The target was a DNA-binding MarR family transcriptional regulator from Parvularcula.

Target sequence: MEVDGKERQAQGVAQILTQLSRQVLEKREVDDLHAVQWSALRYFQRAGRRASTVMGLSRYLGNTTGSASRTAKSLLDRGLIRGEPARHDGRSVLFSLTKAGQAALQRDPLLDVVAALSVLESDELALLGDLLDKVQVAMTEARNGAV

Starting minibinder sequence: MSEFFRIFSKKKENFYDDAYEYLKELAEENEEFAEYLEELAKHFKDDKDDAGGRIYLRVNAFFLLEEIGEDDEEFAEELKEKIIELAQ

Structure prediction before any mutation:
């Protein structure tokens, strides 16, 4: 049985992506945060004010609002984020990073991958990002189905 | 909705700028949703240039449009359609 050359290349790239992801997920920091907690900190660092809610986090992580709520509570209890009530929703809380949360992101295990990416030239990095975005969109469409 | 997800990949050169200008102008005309429209516009301006930014744009655009739709489903649907149109 012969494997198509393009298919073999894709298998190799997929294996590298998985290996890199595992290295980040297995890394531990002084703060002892789990991968999902790091992802939530990154989300709240970049999300707009109205999207900085448990529901917004849930959509970013691809998990239930219950799971996202537990992650947000863990970060609140650690003093890494703070919440304020949304004016019109009584039930929603808007989150933002505290100074401690911002400082924790300076120790984000993702930073090792960021540093490794510096071996790429700027145009190579931009191309890589665009190609990965294409792949991510394709994976999202396959999961949701095209109408 | 699948068409909506596709418009945030790397694409048509002026899409993000056109969407920004459209949303910014719409926010000036629409007091009820001004804050949501301003936030959405900001993502089209600030998050267009790299893959990481475009992920945030997709997630936040979807969420903000759902929030608008909770109060005015017809307006949210019209807004989605116009953003898709600008991407073409």
């Amino acid at each position: 049985m012969e494997v198509d050359g393009k298919e073999r290349q894709a298998q190799g790239v997929a294996q590298i992506l998985t290996q890199l992801s595992r290295q980040v997920l297995e890394k531990r920091e002084v703060d002892d945060l789990h991968a999902v907690q790091w992802s939530a900190l990154r989300y709240f660092q970049r999300a707009g004010r109205r999207a900085s809610t448990v529901m917004g986090l849930s959509r970013y992580l691809g998990n239930t609002t219950g799971s996202a709520s537990r992650t947000a509570k863990s970060l609140l209890d650690r003093g890494l984020i703070r919440g304020e009530p949304a004016r019109h929703d009584g039930r929603s809380v808007l989150f933002s990073l505290t100074k401690a949360g911002q400082a924790a992101l300076q120790r984000d295990p993702l930073l090792d991958v960021v540093a490794a990416l510096s071996v790429l030239e700027s145009d190579e990095l931009a191309l890589l990002g665009d190609l990965l975005d294409k792949v991510q969109v394709a994976m999202t469409e396959a999961r949701n189905g095209a109408v | 909705m699948s068409e909506f997800f596709r418009i945030f990949s790397k694409k048509k050169e002026n899409f993000y700028d056109d969407a920004y200008e459209y949303l910014k102008e719409l926010a000036e005309e629409n007091e009820e949703f001004a804050e949501y429209l301003e936030e959405l516009a900001k993502h089209f301006k600030d998050d267009k240039d790299d893959a990481g930014g475009r992920i945030y744009l997709r997630v936040n655009a979807f969420f903000l449009l759902e929030e608008i739709g909770e109060d005015d489903e017809e307006f949210a649907e019209e807004l989605k359609e116009k953003i898709i149109e600008l991407a073409q």

All structures and outcomes below were computed predictions, with no experimental confirmation.

## Candidate 1: Tyr56→Met

Binder Tyr56, on helix 4, lay against target Tyr43, Arg46 and Tyr60 and hydrogen-bonded to the Arg42 backbone. With Tyr56→Met introduced, predicted affinity fell below that of the starting design, which remained the parent sequence. No reliable pose emerged, but a flexible methionine may have replaced the flat ring poorly.

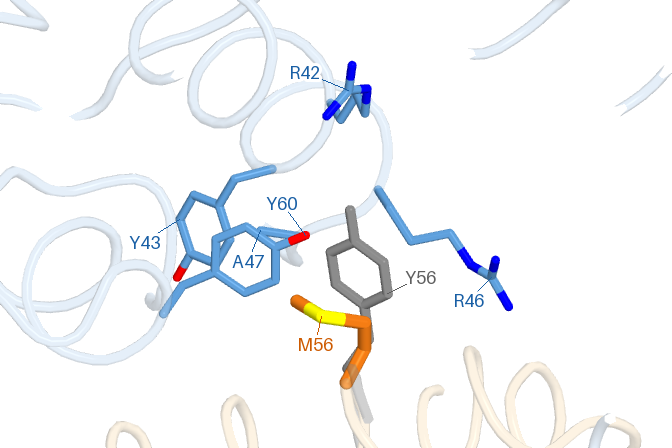
Tyr56→Met overlaid on the parent's pose, with the old side chain gray, the new one orange, and target Arg42, Tyr43, Arg46, Ala47 and Tyr60 blue. The close-ups each come from a single predicted structure, whose polar contacts are dashed; the discussion ignores those that don't recur across predictions.

## Candidate 2: Ala51→Lys

The binder's Ala51, on helix 4, rested on target Gly129. With lysine there, the binder's hold was predicted to loosen. The complex could not be modelled confidently, perhaps because a long side chain lacked room so near the target backbone.

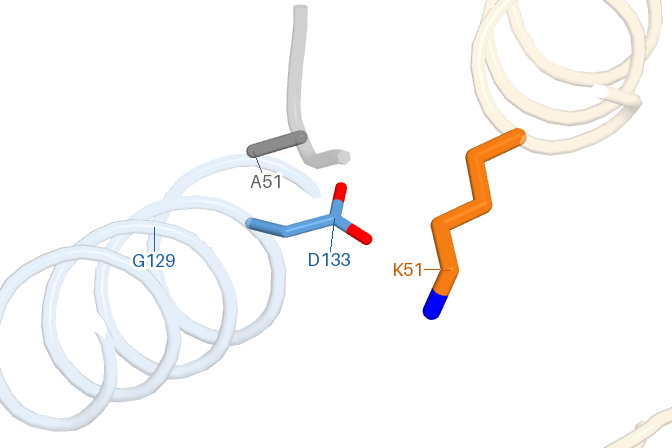
Ala51→Lys overlaid on the parent's pose, beside target Gly129 and Asp133.

## Candidate 3: Ile55→His + Asn60→Val

On binder helix 4, Ile55 grazed target Tyr60 and Gln136, while Asn60 brushed target Tyr43, Ala47, Gly48 and Ala51. This variant's predicted affinity rose above the parent's, and both substitutions were carried forward. Binder His55 packed against target Gln136 and took over hydrogen bonding to it from binder Arg58, while Val60 made only light contact. The histidine may have helped, though neither substitution was tested alone.

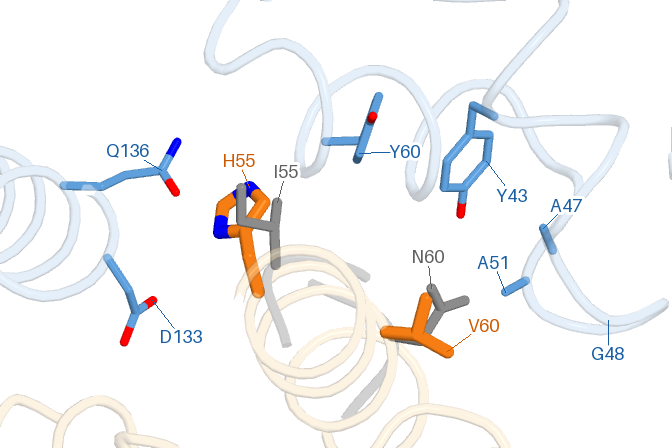
Ile55→His + Asn60→Val, with target residues including Tyr43, Ala51, Tyr60 and Gln136.

## Candidate 4: Tyr36→Glu

Binder Tyr36, on helix 3, lay against target Arg50 and hydrogen-bonded to it. With glutamate introduced, computed affinity fell. Glu36 formed a salt bridge with Arg50, and binder Lys11 gained one with target Asp130, but these apparently did not make up for the lost ring packing.

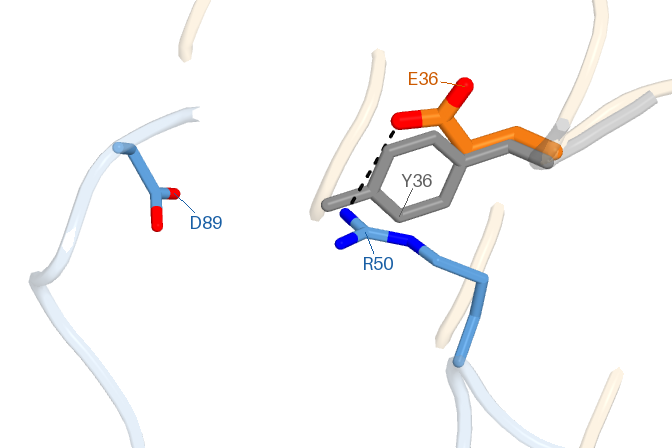
Tyr36→Glu, with target Arg50 and Asp89.

## Candidate 5: Glu35→Asp + Phe62→Ala

Binder Glu35, on helix 3, formed salt bridges with target Arg49 and Arg50, and Phe62, on helix 4, skimmed target Arg59. With both substitutions present, the modelled hold stayed about the same, and the parent sequence was kept. Asp35 paired only with Arg50, binder Tyr36 lost its hydrogen bond, and Ala62 still skimmed Arg59. The ring at 62 seemed dispensable, unless opposing effects cancelled.

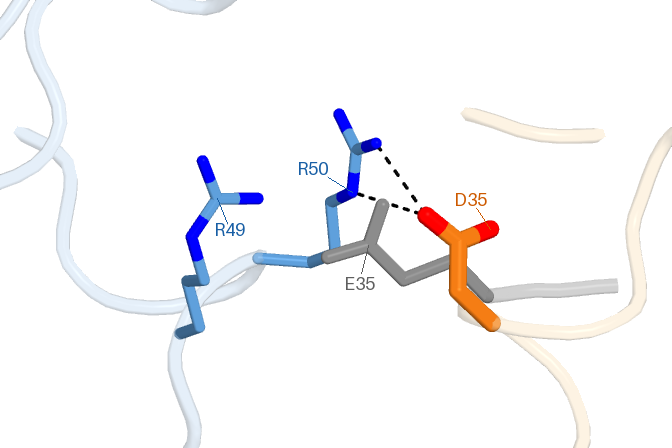
Glu35→Asp, with target Arg49 and Arg50.

## Candidate 6: Glu31→Asp + Ala51→Tyr

Binder Glu31, in a loop, had no lasting target contact, and binder Ala51 sat on target Gly129. The variant's predicted affinity sank below the parent's. Tyr51 still met Gly129, and binder His43 and Val60 gained contacts with target Ala47, but binder Phe63 came off target Gly56. Bulk at 51 may have disturbed the seating of helix 4, consistent with the lysine result.

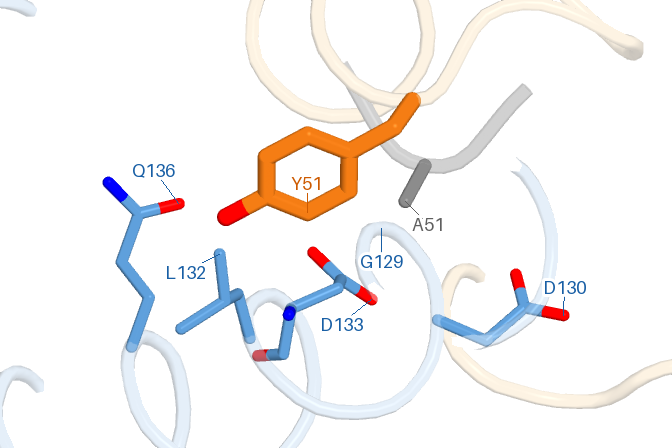
Ala51→Tyr, with target Gly129, Asp130, Leu132, Asp133 and Gln136.

## Candidate 7: Arg6→Met + Glu35→Ile + Tyr56→Lys

Binder Arg6, on helix 1, paired with target Glu141, and Glu35 with target Arg49 and Arg50. Binder Tyr56 lay against target Tyr43, Arg46, Ala47 and Tyr60, by now hydrogen-bonding to the Arg46 and Ala47 backbone. With all three substitutions introduced, predicted affinity fell sharply.

Met6 touched target Val137 and Ile35 touched Arg50, but the salt bridges were gone, as was binder Tyr36's hydrogen bond. Lys56 kept a backbone hydrogen bond but put positive charge beside Arg46. Repulsion, lost ion pairs and lost ring packing could all have contributed.

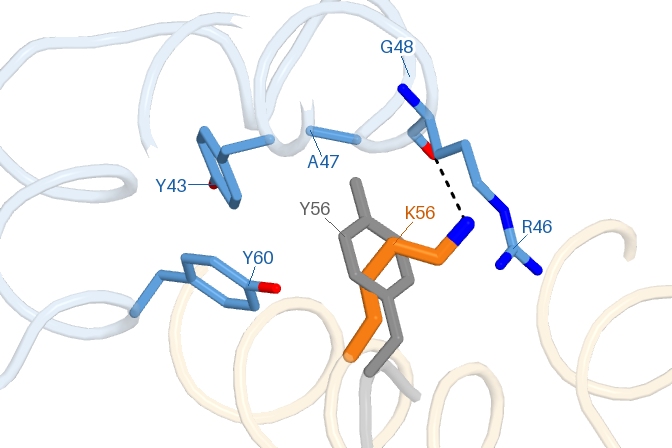
Tyr56→Lys, with target Tyr43, Arg46, Ala47, Gly48 and Tyr60.

## Candidate 8: Tyr56→Phe

This substitution removed only the hydroxyl of binder Tyr56, the residue hydrogen-bonded to the backbone of target Arg46 and Ala47. With phenylalanine present, the hold was predicted to tighten greatly, and this became the parent sequence. Phe56 kept the packing against target Tyr43, Arg46, Ala47 and Tyr60 without those bonds. The hydroxyl may have cost more to strip of water than its hydrogen bonds returned.

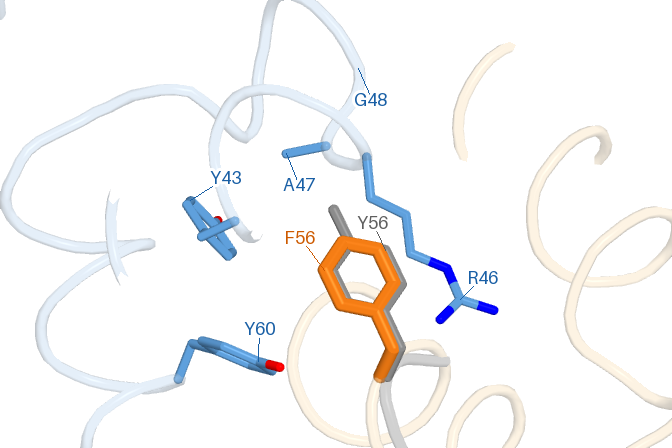
Tyr56→Phe, with target Tyr43, Arg46, Ala47, Gly48 and Tyr60.

## Candidate 9: Phe62→Ile + Phe63→Tyr

On binder helix 4, Phe62 grazed target Arg59, and Phe63 covered target Ala51, Met55 and Gly56. The variant's computed affinity sank far below the parent's. Without a dependable pose, the loss could not be traced to either substitution.

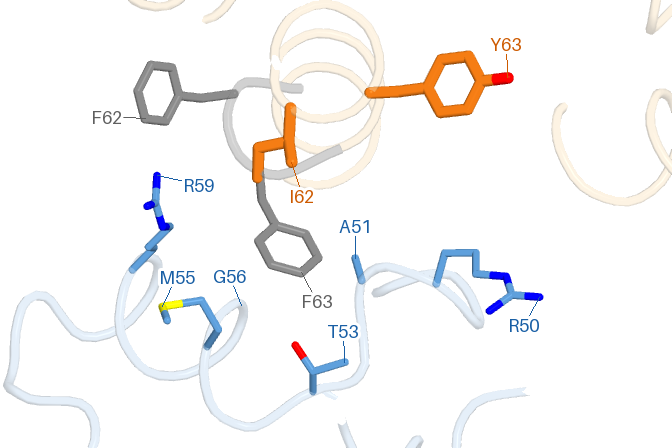
Phe62→Ile + Phe63→Tyr overlaid on the parent's pose, near target Ala51, Thr53, Met55, Gly56 and Arg59.

## Candidate 10: Ser9→Arg + Phe56→Trp + Leu64→Phe

Binder Ser9, in a loop, brushed target Asp133 and Val137. On helix 4, Phe56 occupied the patch around target Tyr43, and Leu64 rested on target Arg50 and Ala51. With the three substitutions introduced, predicted affinity dropped steeply. The binder's placement was uncertain. Tryptophan may have been too large for the patch, though the other changes could equally have been responsible.

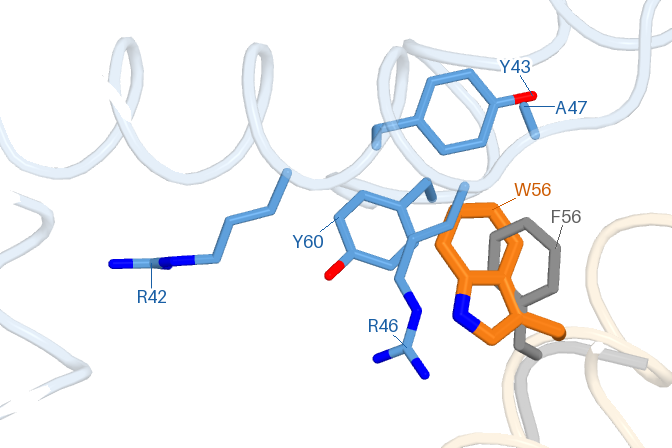
Phe56→Trp, with target Arg42, Tyr43, Arg46, Ala47 and Tyr60.

## Candidate 11: Phe5→Ile

Binder Phe5, on helix 1, leaned on target Thr140. With isoleucine in its place, the modelled hold loosened greatly. No trustworthy pose showed why, but in this sequence the smaller side chain may have left helix 1 poorly supported.

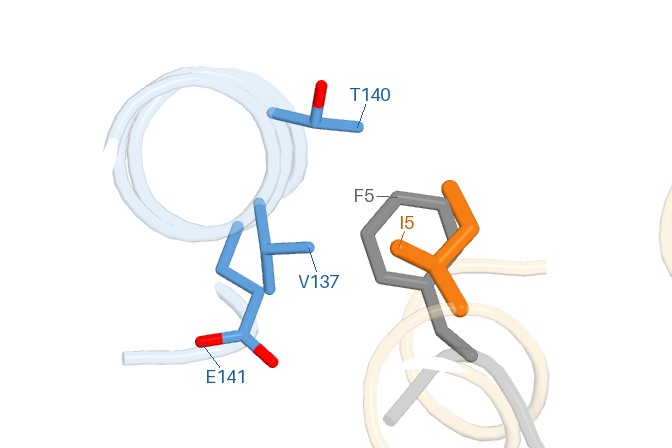
Phe5→Ile overlaid on the parent's pose, beside target Val137, Thr140 and Glu141.

## Candidate 12: Glu21→Asp + Phe63→Tyr

Binder Glu21, on helix 2, made no persistent target contact, while Phe63 lay over target Ala51, Met55 and Gly56. The variant's expected affinity fell far below the parent's. No reliable contacts were available to explain it. Tyr63 had now appeared in two large losses, though never alone.

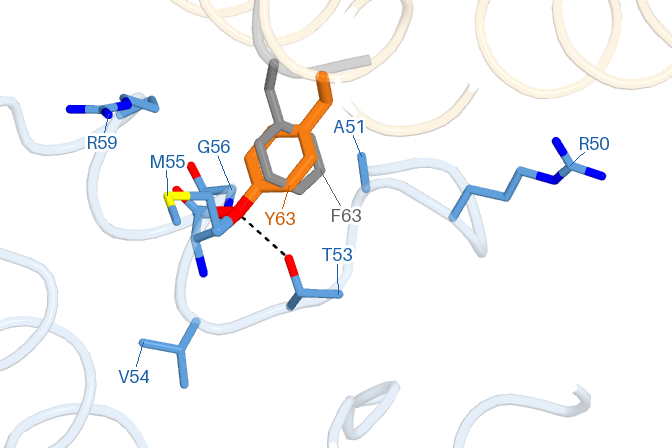
Phe63→Tyr, with target residues including Ala51, Thr53, Met55 and Gly56.

## Candidate 13: Met1→Tyr + Phe5→Arg + His55→Phe

The binder's terminal Met1 had no regular target partner, Phe5 touched target Thr140, and His55 hydrogen-bonded to target Gln136. With these substitutions introduced, computed affinity fell heavily. The pose was unresolved, although a phenylalanine side chain could not have kept the Gln136 hydrogen bond, which was one possible cost.

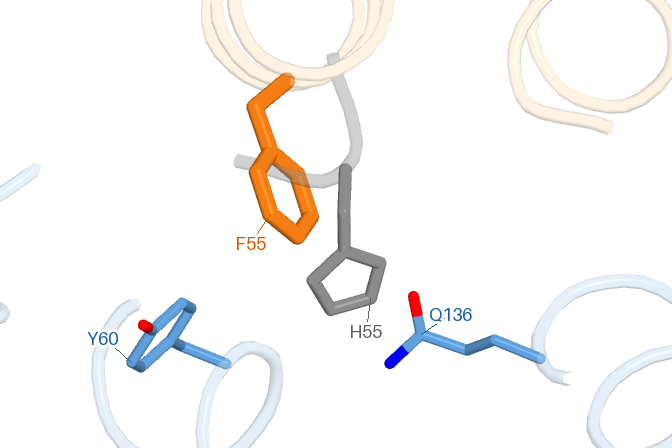
His55→Phe overlaid on the parent's pose, beside target Tyr60 and Gln136.

## Candidate 14: Glu3→Lys + Asp47→Asn

Binder Glu3, on helix 1, had no stable target contact, and Asp47, in a loop, formed a salt bridge with target Arg46. With both replaced, the predicted hold stayed about level, and neither substitution was kept. Asn47 hydrogen-bonded to Arg46, and binder His43 gained a hydrogen bond to the target's Ala47 backbone, plausibly offsetting the lost ion pair.

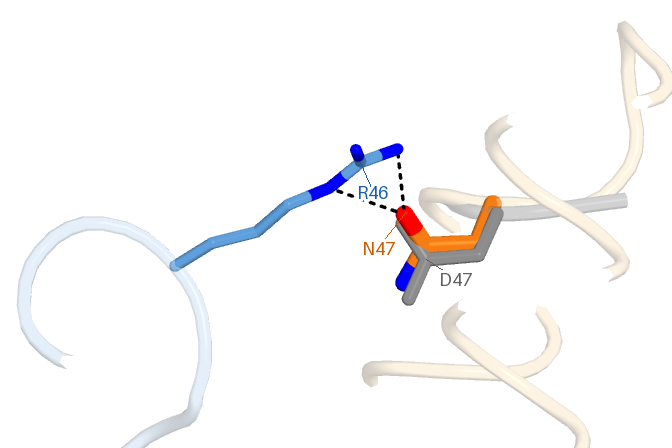
Asp47→Asn, with target Arg46.

## Candidate 15: Phe5→Ile + Asp47→Asn + Phe63→Tyr

In the parent sequence, Phe5 met target Thr140, Asp47 paired with target Arg46, and Phe63 covered target Ala51, Met55 and Gly56. The variant's predicted affinity rose above the parent's, and all three substitutions were carried forward.

Ile5 settled on target Val137, and Tyr63 kept the ring's packing while adding a hydrogen bond to target Thr53. Binder Asn47 and His43 hydrogen-bonded as in candidate 14. These contacts did not explain why Ile5 and Tyr63, previously seen only in large losses, were tolerated here. Their effects apparently depended on the rest of the sequence.

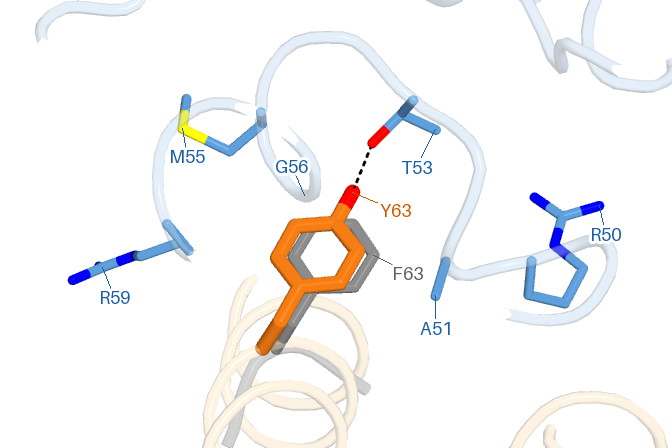
Phe63→Tyr, with target Arg50, Ala51, Thr53, Met55, Gly56 and Arg59.

## Candidate 16: Leu64→Gln

Binder Leu64 pressed against target Arg50 and Ala51. With glutamine introduced, predicted affinity fell, and the parent sequence was kept. Gln64 only grazed Arg50, suggesting that leucine's nonpolar packing had mattered.

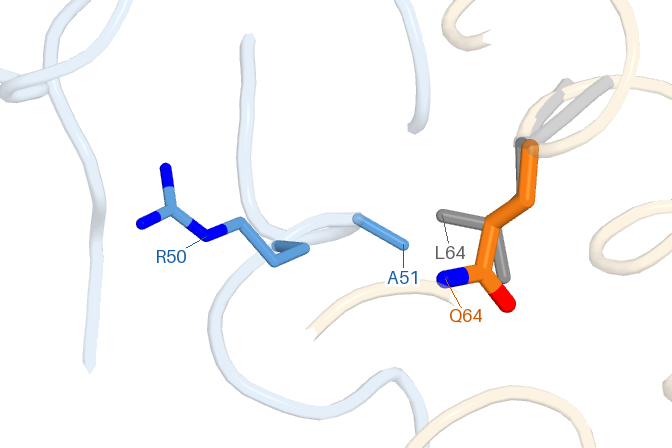
Leu64→Gln, with target Arg50 and Ala51.

## What the predictions favored

Candidate 15 was the best design overall, with predicted affinity far above the start. It carried Phe5→Ile + Asp47→Asn + Ile55→His + Tyr56→Phe + Asn60→Val + Phe63→Tyr.

Final sequence: MSEFIRIFSKKKENFYDDAYEYLKELAEENEEFAEYLEELAKHFKDNKDDAGGRHFLRVVAFYLLEEIGEDDEEFAEELKEKIIELAQ

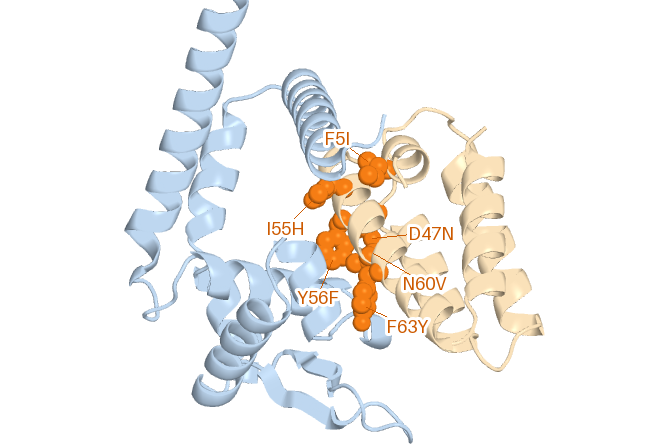
The final complex, with the target pale blue, the binder pale orange, and side chains that differ from the start as orange spheres.

Binder helix 4 carried much of the modelled interface. The clearest preference was phenylalanine at 56, against target Tyr43, Arg46, Ala47 and Tyr60. The predictions also favored a small residue at binder position 51, leucine at 64, and tyrosine at 36 against target Arg50. Binder His55 and Val60 were favored as a pair, and Ile5, Asn47 and Tyr63 only as a set.

Around this core, the best design kept complementary charges. Binder Arg6, Arg54 and Arg58 met target Glu141, Asp130 and Asp133, respectively, while binder Glu35 and Glu66 met target arginines and binder Glu39 held the target backbone from Arg49 to Ala51. Most of these positions were never varied.

The predictions argued against methionine or lysine at binder position 56, bulk at 51, glutamine at 64, and trading the ring at 36 for a salt bridge. They also cautioned against adopting Ile5 or Tyr63 without the accompanying substitutions.